# Tuning an antibody against a Leptospira serine acetyltransferase domain protein

The target is a serine acetyltransferase domain protein from Leptospira interrogans.

Target sequence: MYFRKNIIIHPRSTIGYKAEIDDGVIVNIGTQIDHHCKIEKAVTIDPGVTLAGNVLIENFCTIHTRAVIINRIKIGSNSIIGAGTVIIRDVEPNSKVVGVPGKKLRRLFNKLMRSLI

Starting antibody Fv, numbered sequentially along each chain: VH: EVQLQESGPSLVKPSQTLSLTCSVTGDSITNDYWSWIRKFPGNKLEYMGYISTSGTTYYHPSLKSRISITRDTSKNQHYLQLSSVTTEDTATYYCANYRGYYWGEGTLVTVSA VL: DIVLTQSPATLSVTPGDSVSLSCRASQSILMNLHWYQQKSHESPRLLIKYANTRMSGIPSRFSGSGSGTDFTLSINSVETEDFGMYFCQQSNTDIRTFGGGTKLEIK

The predicted pose of the binder on its target:
């Protein structure tokens, strides 16, 4: 099987063994995507992000600068992971998560945190 | 190339437990999420559940009391168990990966006395 | 559960015709809608993912459109190999559901 993708991978990024990157994905400078990660449609991964092995990032997620995601984590579709966040548990779809360890934000607080990212 | 093959009995009696095996070649089962789907007579499809790369499971709520999805990483197999079956569980059972890129050939299981 | 309603239940067409298959969701699923083809005695085959992204190896006569609650699979100039069942499936939640299917058959 061959496929065609609109993928942008910036310098100093690494893509691990058998990682899968779908259409419309942007991988910004200095991001590490380890083995068997699966990055679905239209995900944006900002600079300096580290994904450990077997991470699944569902469609339309945004992973902000220097976030860290441990192995075997699923990030549900349309979620936003704030800058510098450490994700140690699966994230439900349509979530906004910040902090160390990552925790969901309430709606009002989410607006403030987006402006700081 | 990732390939999946279902195996198990084709006939099961009511009240018994349906047990199926999905054998996976071409990759380790620890590197993807694995699902079971069934197709009833009349072409209705039902997504039954999945097992994650960490071994955690999700089950459709209507099946939660009767279903178990497990795996054996040393054999590169994952399994479906459905207890207390009735004739309404007669279907073709498929294993697939979570994203639906790879499917087994399917196996018809008939539940009848 | 998110209910997917496919229409029509059956489409009878002559090869060369162009057709549209409808899938309507009971609530918004954004673009988390996928189209499968299943021919007789075969396993389902993923045609279109995320409403409009054609899978590798799928002929360009297949296309998908829509978002929210209303989705369409279009087949331009149906070929004899295209006859079979077509299912939509949503992935907006972990409770994944399929539509009831549309049978595409030769007239």

Every structure and every judgment about binding here comes from computational prediction, not measurement.

## 1. Heavy N31R, T53I and Y98H

The starting antibody is our baseline. Heavy Asn31 hydrogen-bonds to target His36 and Asn54, heavy Thr53 rests against target Asn54 and Arg72, and heavy Tyr98 meets target Leu56 and Glu58. What happens if they become arginine, isoleucine and histidine?

Result: The variant is a poorer predicted binder. Arg31 loses both hydrogen bonds, Ile53 touches only Arg72, and His98 trades its partners for a bond to target Lys74. The lost contacts probably outweigh the new ones.

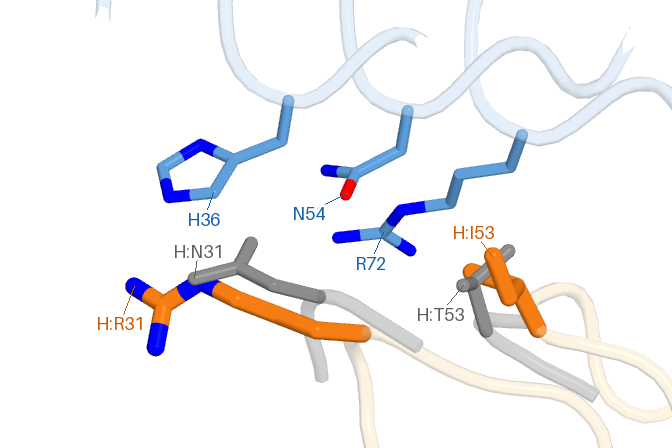
Heavy N31R and T53I near target His36, Asn54 and Arg72, with old side chains gray, new ones orange and target residues blue. The close-ups each come from a single predicted structure, whose polar contacts are dashed; the discussion ignores those that don't recur across predictions.

## 2. Heavy D27V and Y101H, light S56V

Heavy Asp27 grazes target Lys18 and His36, heavy Tyr101 grazes target Glu20 and Glu40, and light Ser56 has no lasting partner. How much do such peripheral positions matter?

Result: The modelled interface deteriorates sharply, and the antibody cannot be placed reliably on the target. The faint original contacts do not explain this.

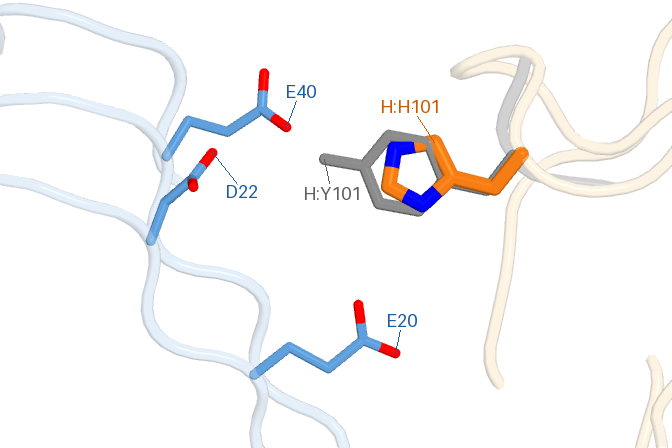
Heavy Y101H, overlaid on the baseline pose, near target Glu20, Asp22 and Glu40.

## 3. Heavy Y33F and T53S, light L30N

Heavy Tyr33 lies against target Leu56 and Lys74, heavy Thr53 meets target Asn54 and Arg72, and light Leu30 skims target Asn78 and Asn94. What comes of removing a hydroxyl, trimming a methyl and making the leucine polar?

Result: These swaps are predicted to stabilize the complex, and all three enter the baseline. Phe33 keeps Lys74, Ser53 keeps Arg72, and Asn30 settles against Asn78. A polar amide may suit those target asparagines, but no swap can be credited alone.

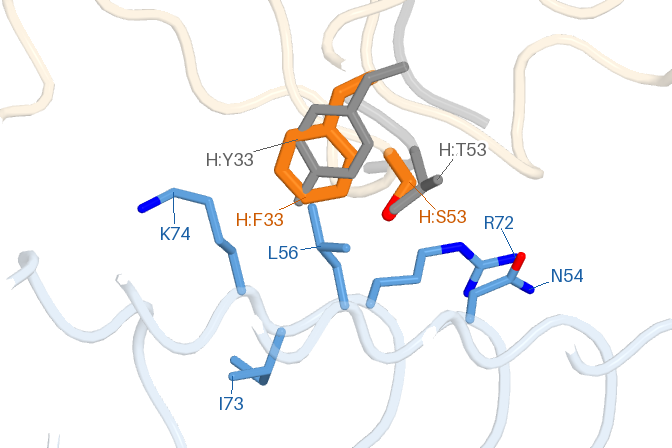
Heavy Y33F and T53S near target Asn54, Leu56, Arg72 and Lys74.

## 4. Heavy Y98L, light Y50D and D94A

Heavy Tyr98 now touches target Leu56, Glu58 and Lys74. Light Tyr50 bonds to target Glu40 and leans on Lys41 and Asn59, while light Asp94 forms a salt bridge with target Lys74. How does the complex respond to three smaller side chains?

Result: The modelled interface holds about level, so the baseline stays. Leu98 still touches Lys74, Asp50 bonds to Asn59, and Ala94 gives up the salt bridge. Gains and losses may cancel, or these large rings and the bridge may be dispensable.

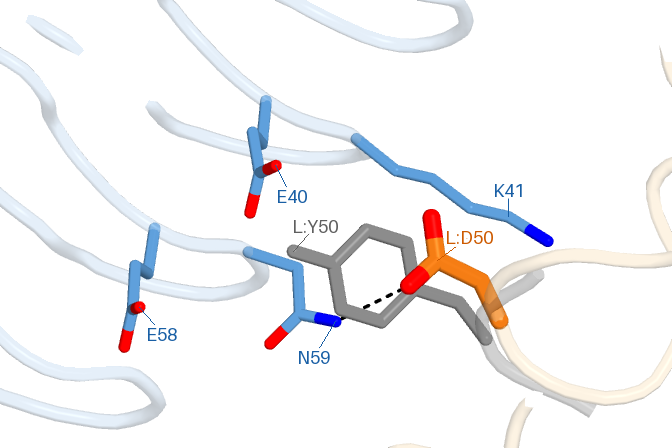
Light Y50D near target Glu40, Lys41, Glu58 and Asn59.

## 5. Heavy N31T and Y98E, light N30Q

Heavy Asn31 bonds to target Asn54, heavy Tyr98 spans target Leu56, Glu58 and Lys74, and light Asn30 rests on target Asn78. How will threonine, glutamate and glutamine compare?

Result: The trio is predicted to destabilize the complex. Gln30 gains bonds to target Asn78 and Asn94, but Thr31 loses Asn54. Glu98 gives up the ring's packing and sits near the negative Glu58, where repulsion is likely.

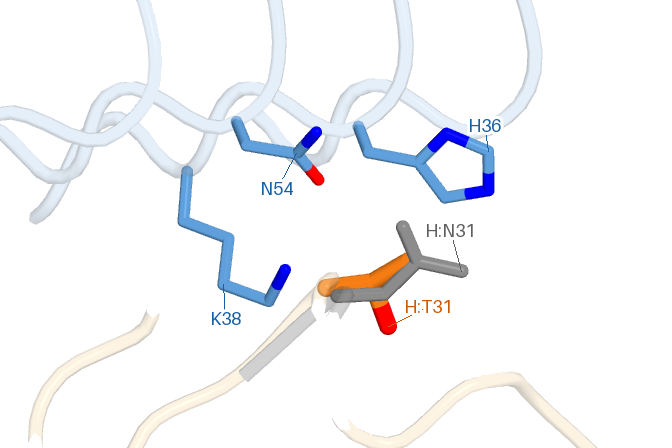
Heavy N31T near target His36, Lys38 and Asn54.

## 6. Heavy T30W, N31Y and Y101N

Heavy Thr30 brushes target Asn54 and Arg72, heavy Asn31 engages target His36, Lys38 and Asn54, and heavy Tyr101 just reaches target Glu40. What if two rings arrive and one departs?

Result: This is an equally good predicted binder, or nearly so, and the baseline stands. Trp30 lies against Arg72 and bonds to Asn54 through its backbone, Tyr31 covers His36 and Asn54, and Asn101 has no regular partner. The new contacts may compensate for the bond that Asn31 made.

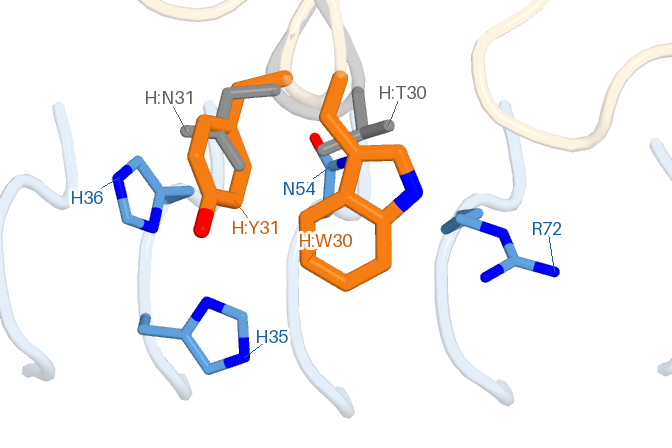
Heavy N31Y and T30W near target His35, His36, Asn54 and Arg72.

## 7. Heavy Y58K, light N32Y and R54Y

Heavy Tyr58 bonds to target Asp90, light Asn32 bonds to target Asn59 and Ser77, and light Arg54 skims the target's N terminus. What does exchanging these partners' chemistry do?

Result: The modelled interface deteriorates. Lys58 finds a salt bridge with target Glu92, and light Tyr54 makes no lasting contact. Tyr32 covers target Asn59, Phe60, Ser77 and Asn78 without hydrogen bonds, which suggests that bulk is a poor substitute in this polar patch.

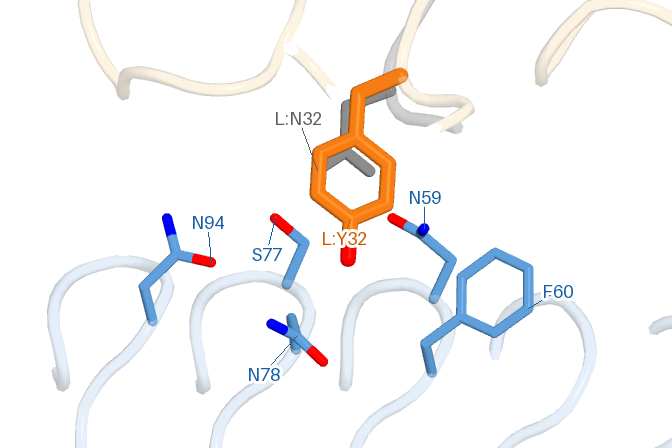
Light N32Y near target Asn59, Phe60, Ser77 and Asn78.

## 8. Heavy N31F and R99L, light Y50R

Heavy Asn31 bonds to target Asn54, heavy Arg99 forms salt bridges with target Glu20 and Glu40, and light Tyr50 touches target Glu40, Lys41 and Asn59. What follows when the positive charge changes chains and position 31 turns aromatic?

Result: The variant is a much poorer predicted binder, with no trustworthy placement. Leucine cannot make Arg99's bridges, and Arg50 might repel Lys41, though both explanations are conjecture.

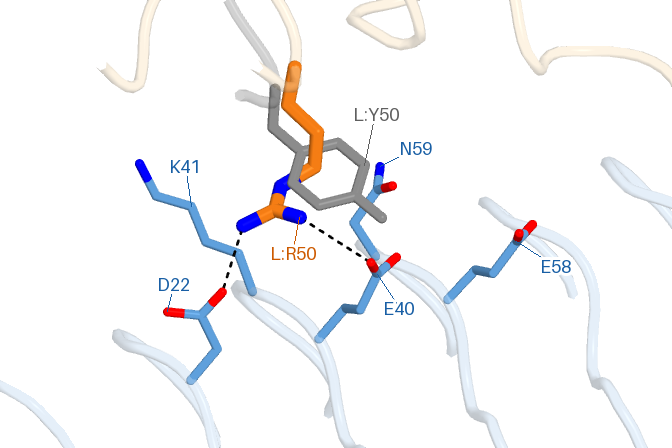
Light Y50R, overlaid on the baseline pose, near target Glu40, Lys41 and Asn59.

## 9. Heavy Y98N and Y101W, light R54I

Heavy Tyr98 contacts target Leu56, Glu58 and Lys74. Heavy Tyr101 only grazes target Glu40, and light Arg54 the target's N terminus. What do a small amide at 98 and two hydrophobic swaps at the edge bring?

Result: Together they are predicted to destabilize the complex. None of the new residues holds a contact, and heavy Arg99 loses its bridge to Glu40. Asparagine is probably too small and polar to replace the ring's packing.

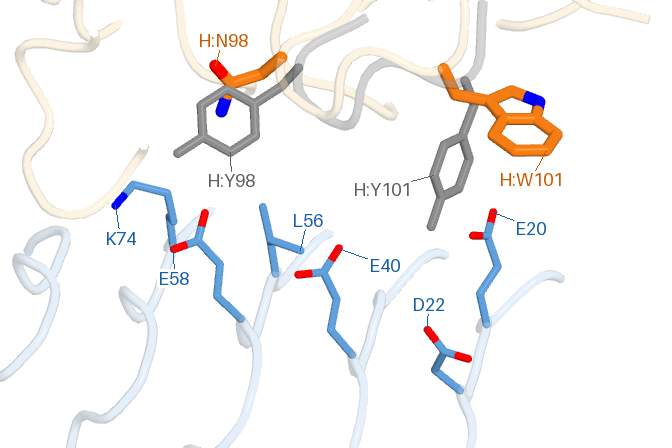
Heavy Y98N and Y101W near target Glu40, Leu56, Glu58 and Lys74.

## 10. Heavy Y98N, light N30H and D94K

Heavy Tyr98 and light Asp94 both engage target Lys74, while light Asn30 rests on target Asn78. How does Asn98 fare alongside a histidine and a charge reversal?

Result: The modelled interface deteriorates. Asn98 bonds to Lys74 but lacks the tyrosine's packing, His30 hardly reaches the target, and Lys94 pairs with target Glu92 instead. That new bridge apparently cannot repay the losses.

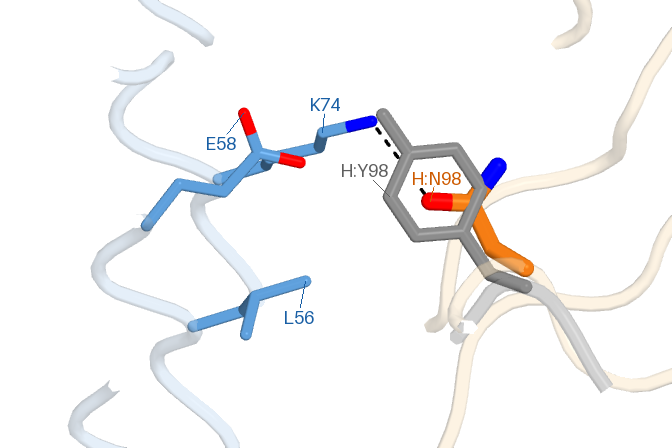
Heavy Y98N near target Leu56, Glu58 and Lys74.

## 11. Light Y50I

Light Tyr50 hydrogen-bonds to target Glu40 and lies against Glu40, Lys41 and Asn59. What does a branched hydrocarbon side chain do here on its own?

Result: This single swap yields a better predicted binder and joins the baseline. Ile50 keeps Lys41 and Asn59 but leaves Glu40, as does heavy Arg99. The contacts alone do not explain the gain; perhaps a compact nonpolar group fits more easily beside the lysine's hydrocarbon stem.

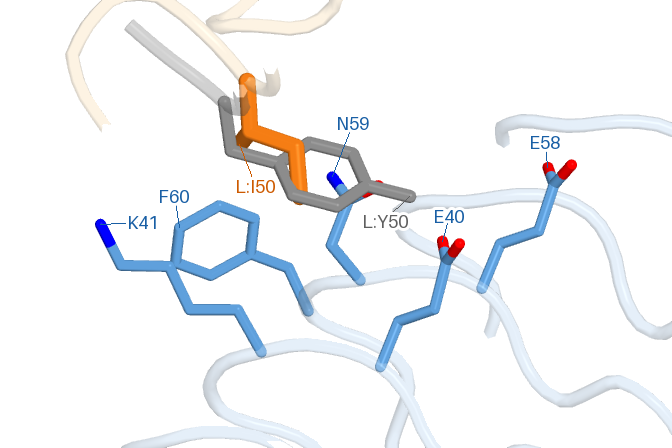
Light Y50I near target Glu40, Lys41, Asn59 and Phe60.

## 12. Heavy N31S, light T53W and D94K

Heavy Asn31 bonds to target His36 and Asn54, light Thr53 bonds to target Lys41, and light Asp94 pairs with target Lys74. How will serine, tryptophan and lysine serve?

Result: They are predicted to destabilize the complex severely, and the antibody shifts position. Ser31 loses both bonds, Lys94 turns to target Glu92, and Trp53 presses on target Asp22, Asp23 and Lys41. The large ring may help displace the antibody while its polar anchors weaken.

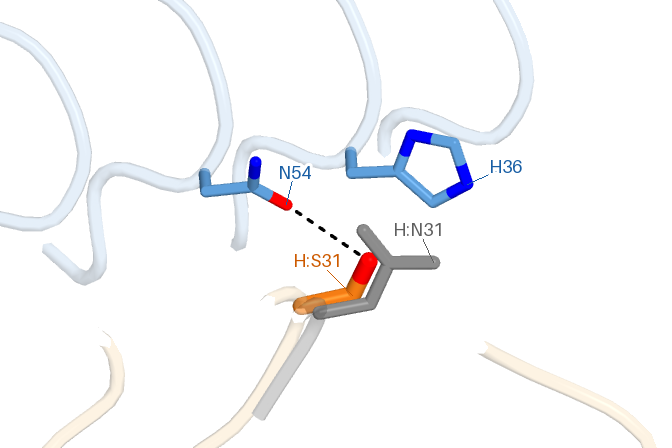
Heavy N31S near target His36 and Asn54.

## 13. Light N30L

Light Asn30 rests on target Asn78 and now also bonds to target Asn94. What happens when the original leucine returns?

Result: The modelled interface is essentially unchanged, and Asn30 stays. Leu30 touches Asn78 without the hydrogen bond, so that bond seems to add little. The gain in variant 3 may therefore owe more to its heavy-chain swaps.

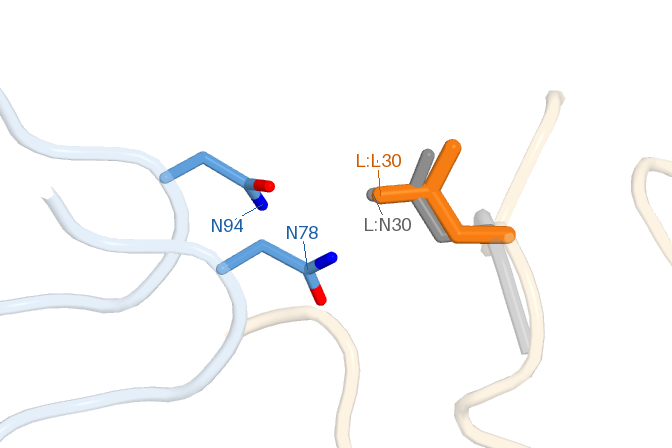
Light N30L near target Asn78 and Asn94.

## 14. Heavy T56S, light I50Y and D94N

Heavy Thr56 brushes target Asp90, light Ile50 meets target Lys41 and Asn59, and light Asp94 pairs with target Lys74. What if tyrosine returns, the aspartate loses its charge and the threonine shrinks?

Result: We get a poorer predicted binder. Tyr50 and heavy Arg99 regain target Glu40, Ser56 loses touch, and Asn94 keeps only a hydrogen bond to Lys74. Reversing the swap from variant 11 plausibly accounts for some of the decline.

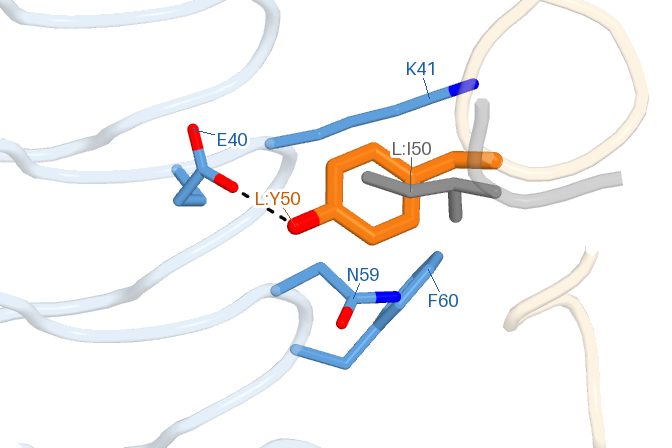
Light I50Y near target Glu40, Lys41, Asn59 and Phe60.

## 15. Heavy S53P, light N32H and R96L

Heavy Ser53 rests on target Arg72, light Asn32 bonds to target Asn59, Ser77 and Asn78, and light Arg96 just reaches target Glu58. What do proline, histidine and leucine make of these sites?

Result: The modelled interface deteriorates drastically, leaving no dependable arrangement to inspect. Proline could distort its loop, histidine could disrupt the hydrogen bonds, and leucine removes a charge near Glu58, but the causes cannot be separated.

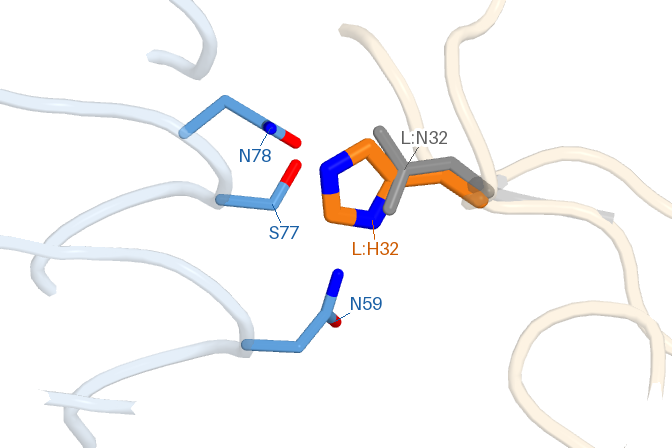
Light N32H, overlaid on the baseline pose, near target Asn59, Ser77 and Asn78.

## 16. Heavy S54A, light N32D and I50V

Heavy Ser54 skims target Arg72, light Asn32 bonds to target Asn59, Ser77 and Asn78, and light Ile50 meets target Lys41 and Asn59. What do three conservative swaps do?

Result: They are predicted to stabilize the complex, and all are kept. Ala54 settles against Arg72, which regains bonds to the backbone of heavy Thr30 and Ser53. Asp32 preserves its polar partners, and Val50 also reaches target Phe60. Smaller side chains may allow a closer fit, though the credit belongs to the group.

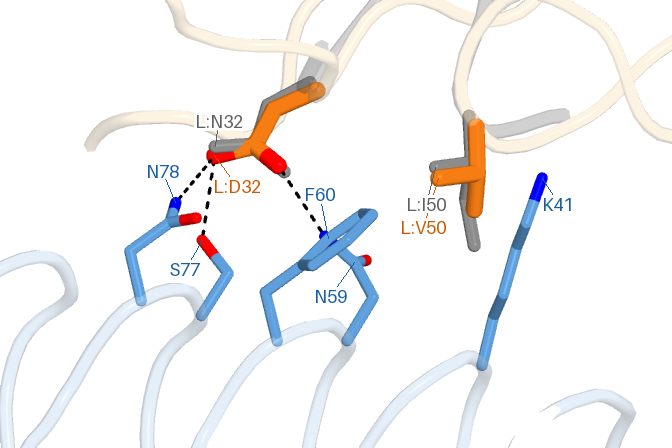
Light N32D and I50V near target Lys41, Asn59, Phe60, Ser77 and Asn78.

## What this target wants

Variant 16 is the best overall and a far better predicted binder than the start. It carries heavy Y33F, T53S and S54A with light L30N, N32D and Y50V.

Final antibody: VH: EVQLQESGPSLVKPSQTLSLTCSVTGDSITNDFWSWIRKFPGNKLEYMGYISSAGTTYYHPSLKSRISITRDTSKNQHYLQLSSVTTEDTATYYCANYRGYYWGEGTLVTVSA VL: DIVLTQSPATLSVTPGDSVSLSCRASQSINMDLHWYQQKSHESPRLLIKVANTRMSGIPSRFSGSGSGTDFTLSINSVETEDFGMYFCQQSNTDIRTFGGGTKLEIK

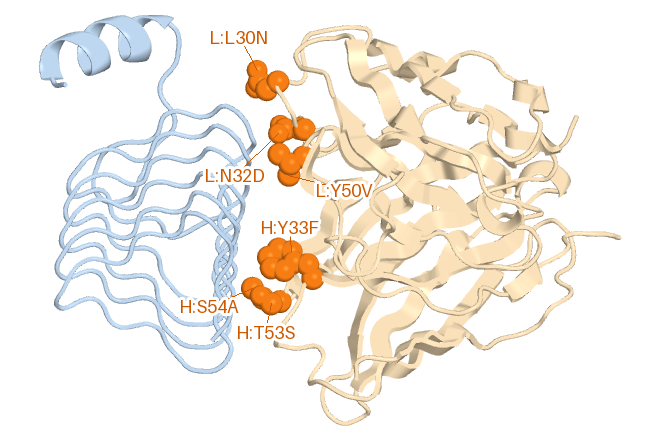
The whole final complex, with the target pale blue, the antibody pale orange and side chains that differ from the start as orange spheres.

On the heavy chain, the predictions favor small residues at 53 and 54 against target Arg72, and Phe33 against target Lys74. They favor hydrophobic bulk at 98, where tyrosine covers target Leu56 and Lys74 and every variant with histidine, glutamate or asparagine falls behind. Asn31 bonds to target His36 and Asn54, with tyrosine tolerated in one combination, and Arg99 pairs with target Glu20.

On the light chain, they favor a compact nonpolar residue at 50 beside target Lys41, the only gain traced to one swap. At 32 they favor a short hydrogen-bonding side chain for target Asn59, Ser77 and Asn78, while position 30 accepts asparagine or leucine. Light Lys49, Asp94 and Arg96 pair with target Asp22, Lys74 and Glu58 respectively, although alanine at 94 is tolerated in one combination.

The predictions disfavor rings at light 32 and 53, lysine at light 94, proline at heavy 53 and loss of heavy Arg99, though each warning comes from combined swaps. Overall, they favor a close fit that preserves the polar anchors over simply adding contacts.